Designing a minibinder against a pentapeptide repeat protein

The target is a pentapeptide repeat-containing protein from Nostoc piscinale.

Target sequence: MKLPGVNLYRANLQGVNFSFADLSDVNLSEANLQKANLGYADLNNANLLGANLQNANLRGTRLNNANLRGINLENLDISSSRLNKADLSGTNLRNANLSFAELDNADLRGADLRNANLNYASLRNIKTDEKTNFEGAKIKNTSW

Starting binder: ETKEEREESITEIRLHIVDVLMLKLKDNEITVEEAIEQYKKRRDELADEATEEQLKLFEKDYQENLELFRQAKANQ

Backbone model:
């Protein structure tokens, strides 16, 4: 499915199957994506500010340059995803699976990564501040 | 490296192999048949390091991943 650049502001997309979809440049701000399958989708440059992603699948999702500021990603499977240059400032990433994720140049200021799985993730040139919290994170073979 | 850390790493690598192949299928870099062949090859490369329990998981996952590979091409 190809919907690049579509405006889905505040759309109700609960449980939608967008696996493998081209959603590059879409506006999903404040959308309800609970239980959505976004696995292997292209969400590069997407606006997800205020979106509800609880129980969504983000495995292998491309999110380069996406705006994810302040959203709740706790406990989600985001493994193998590409989040280079994404705005993840202020996000809740507690217990998230980010193994093999690419986060180079991402903004993680204020992000909570406690107990996240960052094994094999790439975190080169990330932005952090004194609120960024990696306590308990798994970091086997993590690149910094 | 503890035994538990090694087993966790093998599991994570196995699952990542699937993710890599799915993305290659999405990008039309490989066919379904090529994805199956590459999956088997990587499974065999890890077999010497895997426990008997992990090898049973590989077989279970193989059947599920075969269906996923077919679905990935059908969605194009």
């Amino acid at each position: 499915m190809k919907l690049p650049g579509v405006n889905l502001y505040r759309a109700n997309l609960q449980g939608v199957n967008f696996s493998f979809a081209d959603l590059s440049d879409v506006n999903l701000s404040e959308a309800n994506l609970q239980k959505a399958n976004l696995g292997y989708a292209d969400l590069n440059n997407a606006n997800l500010l205020g979106a509800n992603l609880q129980n969504a699948n983000l495995r292998g999702t491309r999110l380069n340059n996406a705006n994810l500021r302040g959203i709740n990603l706790e406990n989600l499977d985001i493994s193998s995803s590409r989040l280079n240059k994404a705005d993840l400032s202020g996000t809740n990433l507690r217990n998230a699976n980010l193994s093999f994720a690419e986060l180079d140049n991402a903004d993680l200021r204020g992000a909570d990564l406690r107990n996240a799985n960052l094994n094999y993730a790439s975190l080169r040139n990330i932005k952090t501040d004194e609120k960024t919290n990696f306590e308990g994170a798994k970091i086997k073979n993590t690149s910094w | 490296e503890t035994k538990e850390e090694r087993e966790e790493s093998i599991t994570e690598i196995r699952l990542h192999i699937v993710d890599v192949l799915m993305l290659k299928l999405k990008d039309n870099e490989i066919t379904v048949e090529e994805a199956i062949e590459q999956y088997k090859k990587r499974r065999d490369e890890l077999a010497d390091e895997a426990t008997e329990e992990q090898l049973k998981l590989f077989e279970k996952d193989y059947q599920e991943n075969l269906e996923l590979f077919r679905q990935a091409k059908a969605n194009q």

Every structure and binding effect described here is a computed prediction, not a measurement.

1. Is the binder with Lys26→Glu better than, worse than or tied with the starting design? Result: Far worse in predicted binding. In helix 1, Lys26 hydrogen-bonds to the backbone of target Phe20 and Tyr40 and rests against Phe20. Glutamate cannot donate such bonds, which may explain why the variant has no reliable placement. The starting design remains the parent, the best so far, on which each replacement is made.

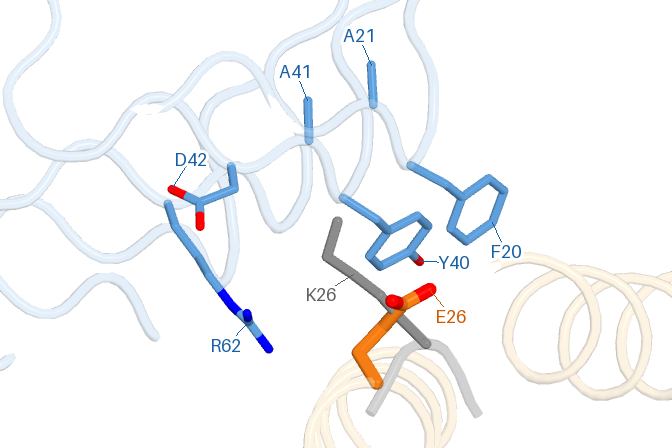
Lys26→Glu, with the old side chain gray, the new one orange and target residues, including Phe20, Tyr40 and Asp42, blue. Here and below, any dashes link polar atoms that lie close in one sampled model; the text goes by what most predictions agree on, which may be fewer bonds.

2. Would Arg6→Asp hurt how the binder sticks to the target? Result: Yes, it is predicted to hurt. Arg6, in helix 1, makes no lasting target contact, yet the aspartate variant cannot be docked with confidence. The contacts do not explain why.

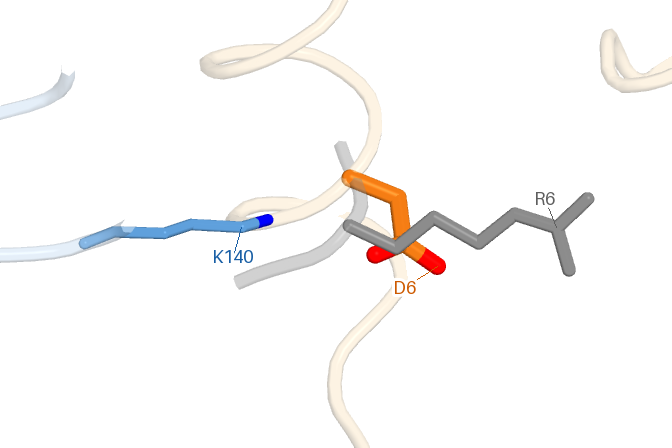
Arg6→Asp, shown with target Lys140.

3. Is it true that His16→Ile leaves binding unaffected? Result: No, predicted binding drops sharply. His16, in helix 1, hydrogen-bonds to target Ser80 and lies against target Phe100. Isoleucine offers neither a polar group nor a flat ring, a likely reason why no clear binding mode emerges.

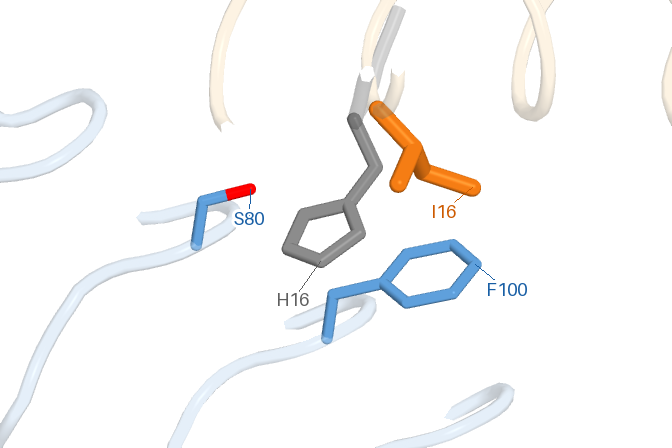
His16→Ile beside target Ser80 and Phe100.

4. Suppose Asp27→Trp is introduced. What happens to binding? Result: Predicted binding decreases. Asp27, in helix 1, forms a salt bridge with target Arg62. Bulky, neutral tryptophan cannot replace that pairing, and the binder's position becomes uncertain.

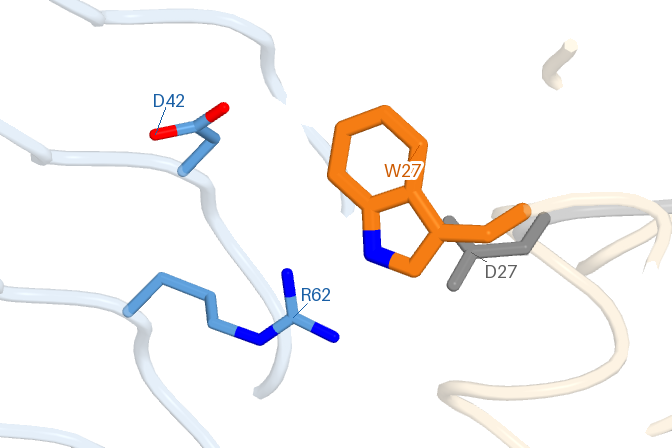
Asp27→Trp with target Asp42 and Arg62.

5. How does Asp27→Leu rate: better, worse or a tie? Result: Far worse, by prediction. Leucine also gives up the bridge to target Arg62, and again no convincing complex appears. Two differently sized hydrophobic residues both lose, suggesting that the negative charge matters here.

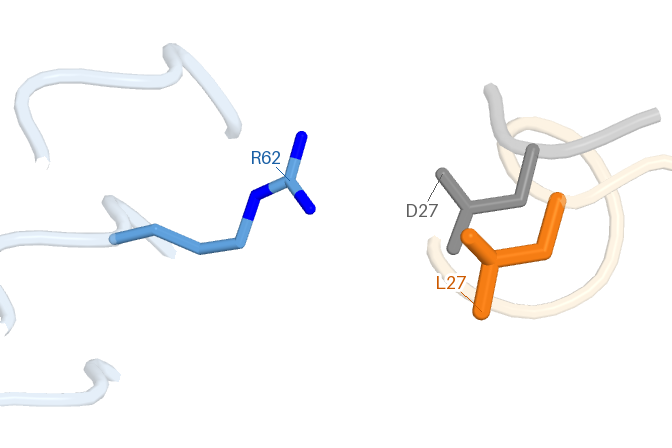
Asp27→Leu with target Arg62.

6. Would Glu12→Arg weaken binding? Result: Yes, a large loss is predicted. Glu12, in helix 1, hydrogen-bonds to target Asn117 and Asn119, while the variant has no dependable placement. Arginine is longer and donates hydrogen bonds where glutamate accepts them, so it probably suits these amides poorly.

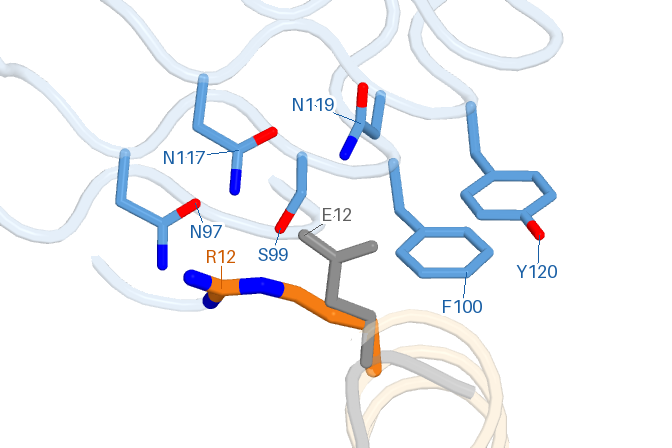
Glu12→Arg among target residues including Phe100, Asn117 and Asn119.

7. Does Leu68→Gln leave binding unchanged? Result: No, predicted binding rises greatly. Leu68, in helix 3, has no stable target partner, whereas glutamine's amide hydrogen-bonds to target Asn17 and Ser19. Elsewhere, binder Asp61 gains a salt bridge with target Arg59, and binder Asn65 settles against target Tyr40. Binder Lys26 trades its backbone partner Tyr40 for target Ala21. Glutamine appears to anchor helix 3 on this polar patch, and the variant becomes the parent.

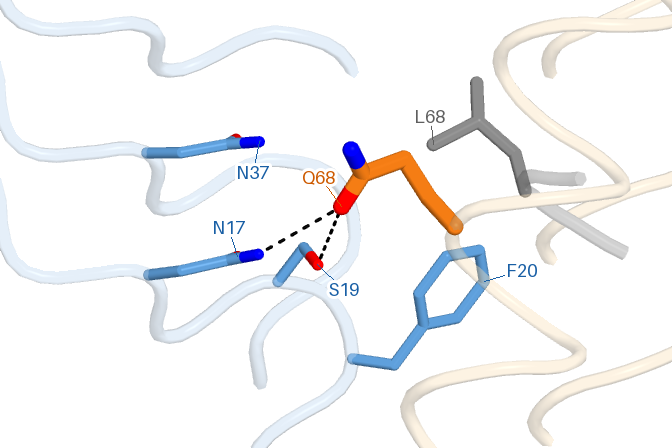
Leu68→Gln with target Asn17, Ser19, Phe20 and Asn37, the old binder overlaid on the new pose.

8. What happens to binding with Glu1→Lys? Result: It is predicted to fall steeply. Glu1, in the binder's opening loop, pairs with target Lys140. Lysine finds no steady partner, plausibly because like charges repel. Binder Lys26 also loses its bond to the backbone of target Ala21.

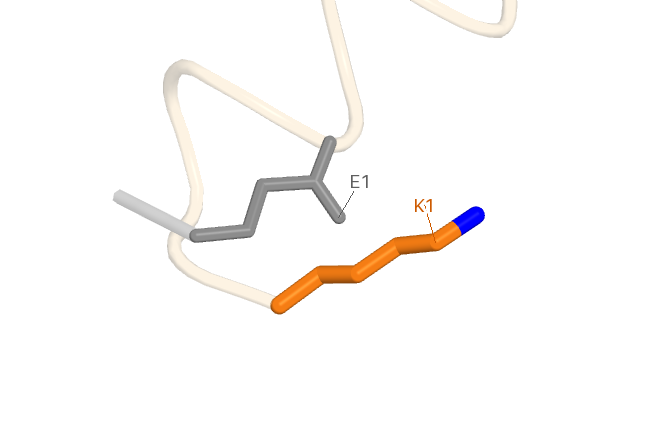
Glu1→Lys, with the old binder overlaid on the new pose.

9. Better, worse or tie: which describes Lys26→Asn? Result: Worse in modelled binding. Asparagine keeps the packing and backbone bond with target Phe20 and bonds to the backbone of target Tyr40 instead of Ala21. It no longer packs against Tyr40, so lysine's length, and perhaps its charge, seem useful.

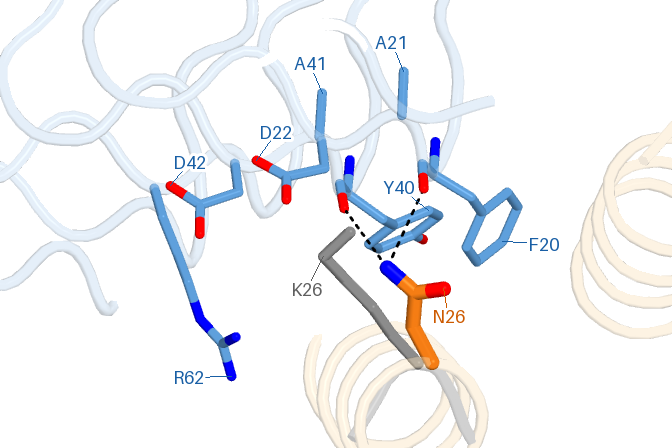
Lys26→Asn near target residues including Phe20, Ala21 and Tyr40.

10. Would Gln68→Tyr hurt binding? Result: Yes, it is predicted to hurt badly. Tyrosine only grazes target Phe20, and the bonds to target Asn17 and Ser19 disappear. Binder Asp61 loses its salt bridge, while binder Lys26 loses its backbone bonds and comes near the like charge of target Arg62. The ring seems a poor fit where the amide sits.

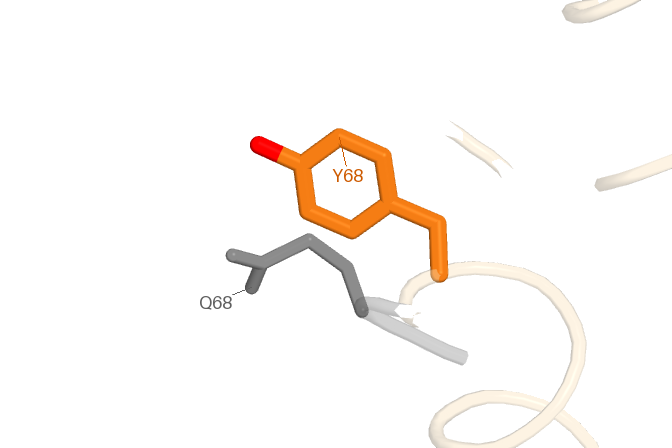
Gln68→Tyr, with the old binder superimposed on the new pose.

11. Is binding indifferent to Val18→Tyr? Result: No, computed binding drops sharply. Val18, in helix 1, lightly brushes target Tyr40 and Arg59. Tyrosine holds no contact, and the binder shifts, perhaps to accommodate the larger ring. New packing against target Phe100 and Gly60 apparently cannot offset the loss of binder Glu8's salt bridge and Glu12's hydrogen bonds.

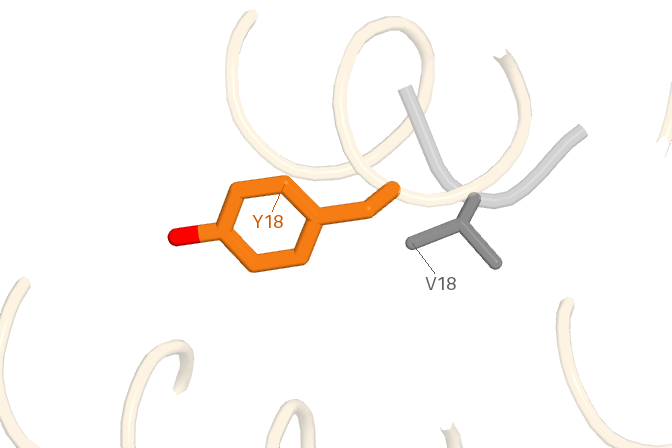
Val18→Tyr, with the old binder overlaid on the new pose.

12. If Asp61→Tyr is introduced, how does binding respond? Result: A large decrease is predicted. The replacement removes the helix 3 charge that pairs with target Arg59, and the binder can no longer be placed reliably. That salt bridge probably helps seat the helix.

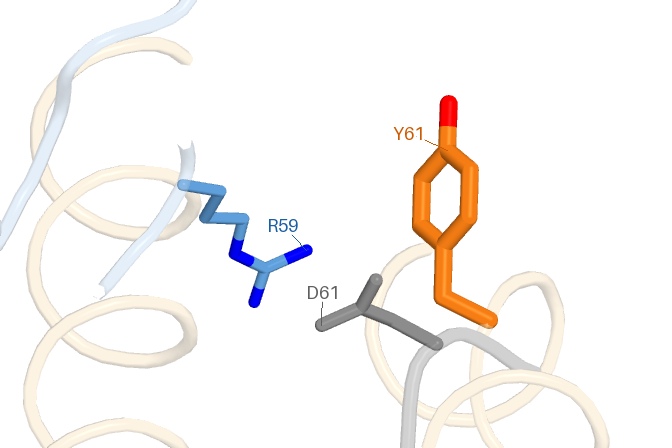
Asp61→Tyr with target Arg59, the variant overlaid on the earlier design's pose.

13. Does Gln68→Ile count as better, worse or a tie? Result: Far worse in predicted binding. Isoleucine cannot hydrogen-bond to target Asn17 and Ser19 and makes no lasting contact. Leucine, tyrosine and isoleucine all trail glutamine, pointing to a preference for a slim, flexible polar group.

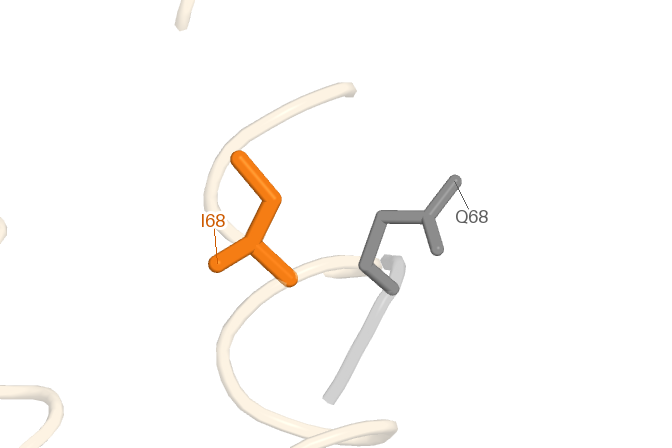
Gln68→Ile, with the old binder superimposed on the new pose.

14. Would Glu8→Lys loosen the binder's hold? Result: Yes, greatly, according to the prediction. Glu8, in helix 1, forms a salt bridge with target Lys138. Lysine has no steady partner and is probably repelled. The binder moves, gaining packing against target Phe100, Gly60 and Arg62 but losing hydrogen bonds to target Asn117, Asn119 and Arg59.

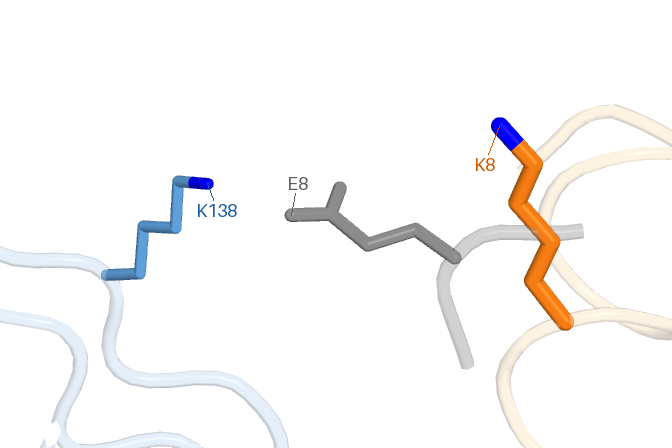
Glu8→Lys with target Lys138.

15. Is it true that Leu15→Asn makes no difference? Result: No, predicted binding rises. Both residues, in helix 1, hydrogen-bond through their backbone to target Arg59, so that contact does not explain the gain. Binder Lys26 regains its bond to the backbone of target Tyr40, hinting at an indirect effect. This variant, which retains Gln68, becomes the parent.

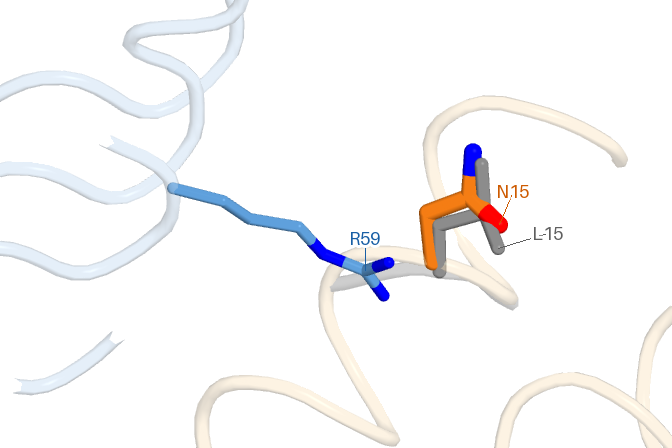
Leu15→Asn beside target Arg59.

16. What does introducing Asp48→Glu do to binding? Result: Predicted binding decreases greatly. Neither residue, in helix 2, has a steady target contact. Even so, binder Lys26 and Asn65 stop packing against target Tyr40, and binder Asp61 loses its bridge to target Arg59. How so small a replacement causes this is unclear.

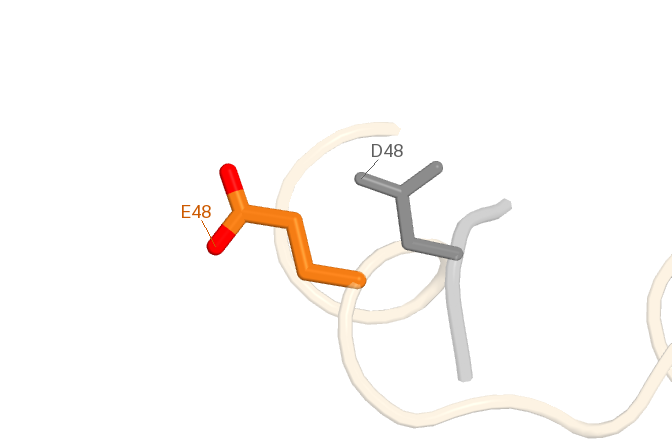
A close view of Asp48→Glu.

17. Is Phe69→Leu better, worse or a tie? Result: Far worse, as computed. Phe69, in helix 3, lies against target Phe20, a contact leucine does not keep. Binder Asp61, Asn65 and Gln68 also lose contacts with target Arg59, Tyr40 and Ser19, respectively. The aromatic pairing may steady the whole helix.

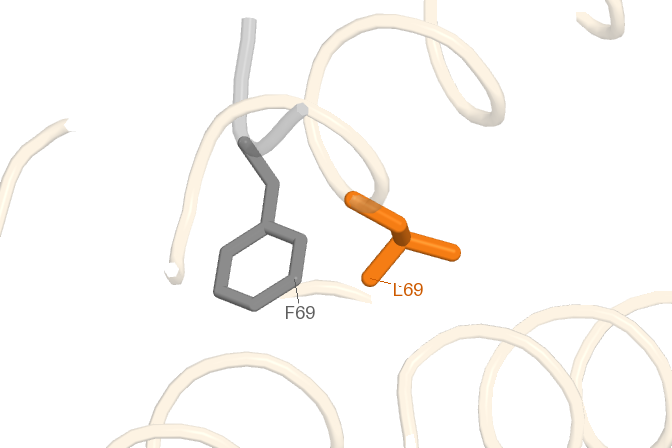
Phe69→Leu, with the old binder overlaid on the new pose.

18. Would Ala47→Ser hurt binding? Result: No, little effect is predicted. Neither small side chain engages the target from this helix 2 position, and the parent stays as it is.

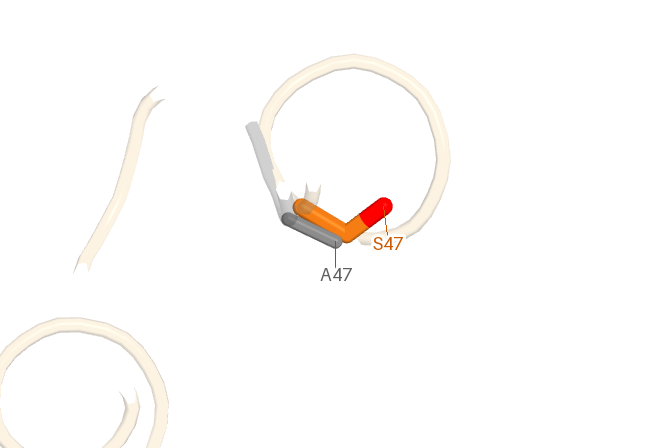
A close view of Ala47→Ser.

The best design carries Leu15→Asn + Leu68→Gln. Its interface is modelled with confidence, and it is predicted to bind far better than the starting design.

Final binder: ETKEEREESITEIRNHIVDVLMLKLKDNEITVEEAIEQYKKRRDELADEATEEQLKLFEKDYQENLEQFRQAKANQ

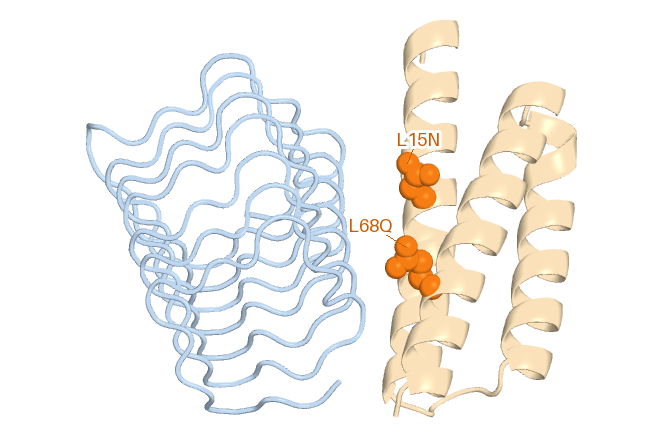
The final complex, with the target pale blue, the binder pale orange and the side chains from Leu15→Asn + Leu68→Gln as orange spheres.

The predictions favor a binder that meets this target's positive charges with acidic side chains. Binder Glu1 pairs with target Lys140, Glu8 with Lys138, Asp27 with Arg62, and both Asp19 and Asp61 with Arg59.

They also favor well-matched polar groups: binder Glu12 for target Asn117 and Asn119, binder His16 for target Ser80 and the ring of Phe100, and binder Gln68 for the target patch around Ser19. A long lysine at binder position 26 reaches the target backbone, and asparagine is preferred to leucine at 15 for less obvious reasons.

Target Phe20 and Tyr40 provide a packing surface, with the aromatic binder Phe69 favored against Phe20. Binder Met22, Leu23, Asn65 and Ala72 also cover this surface, and binder Ser9 bonds to target Tyr120 and Lys140, though these positions and Asp19 are untested.

The predictions argue against reversing interface charges, exchanging polar contacts for hydrophobic side chains, and placing a large ring at binder position 18. Even residues without a steady target contact, such as binder Arg6 and Asp48, cannot be assumed free to change.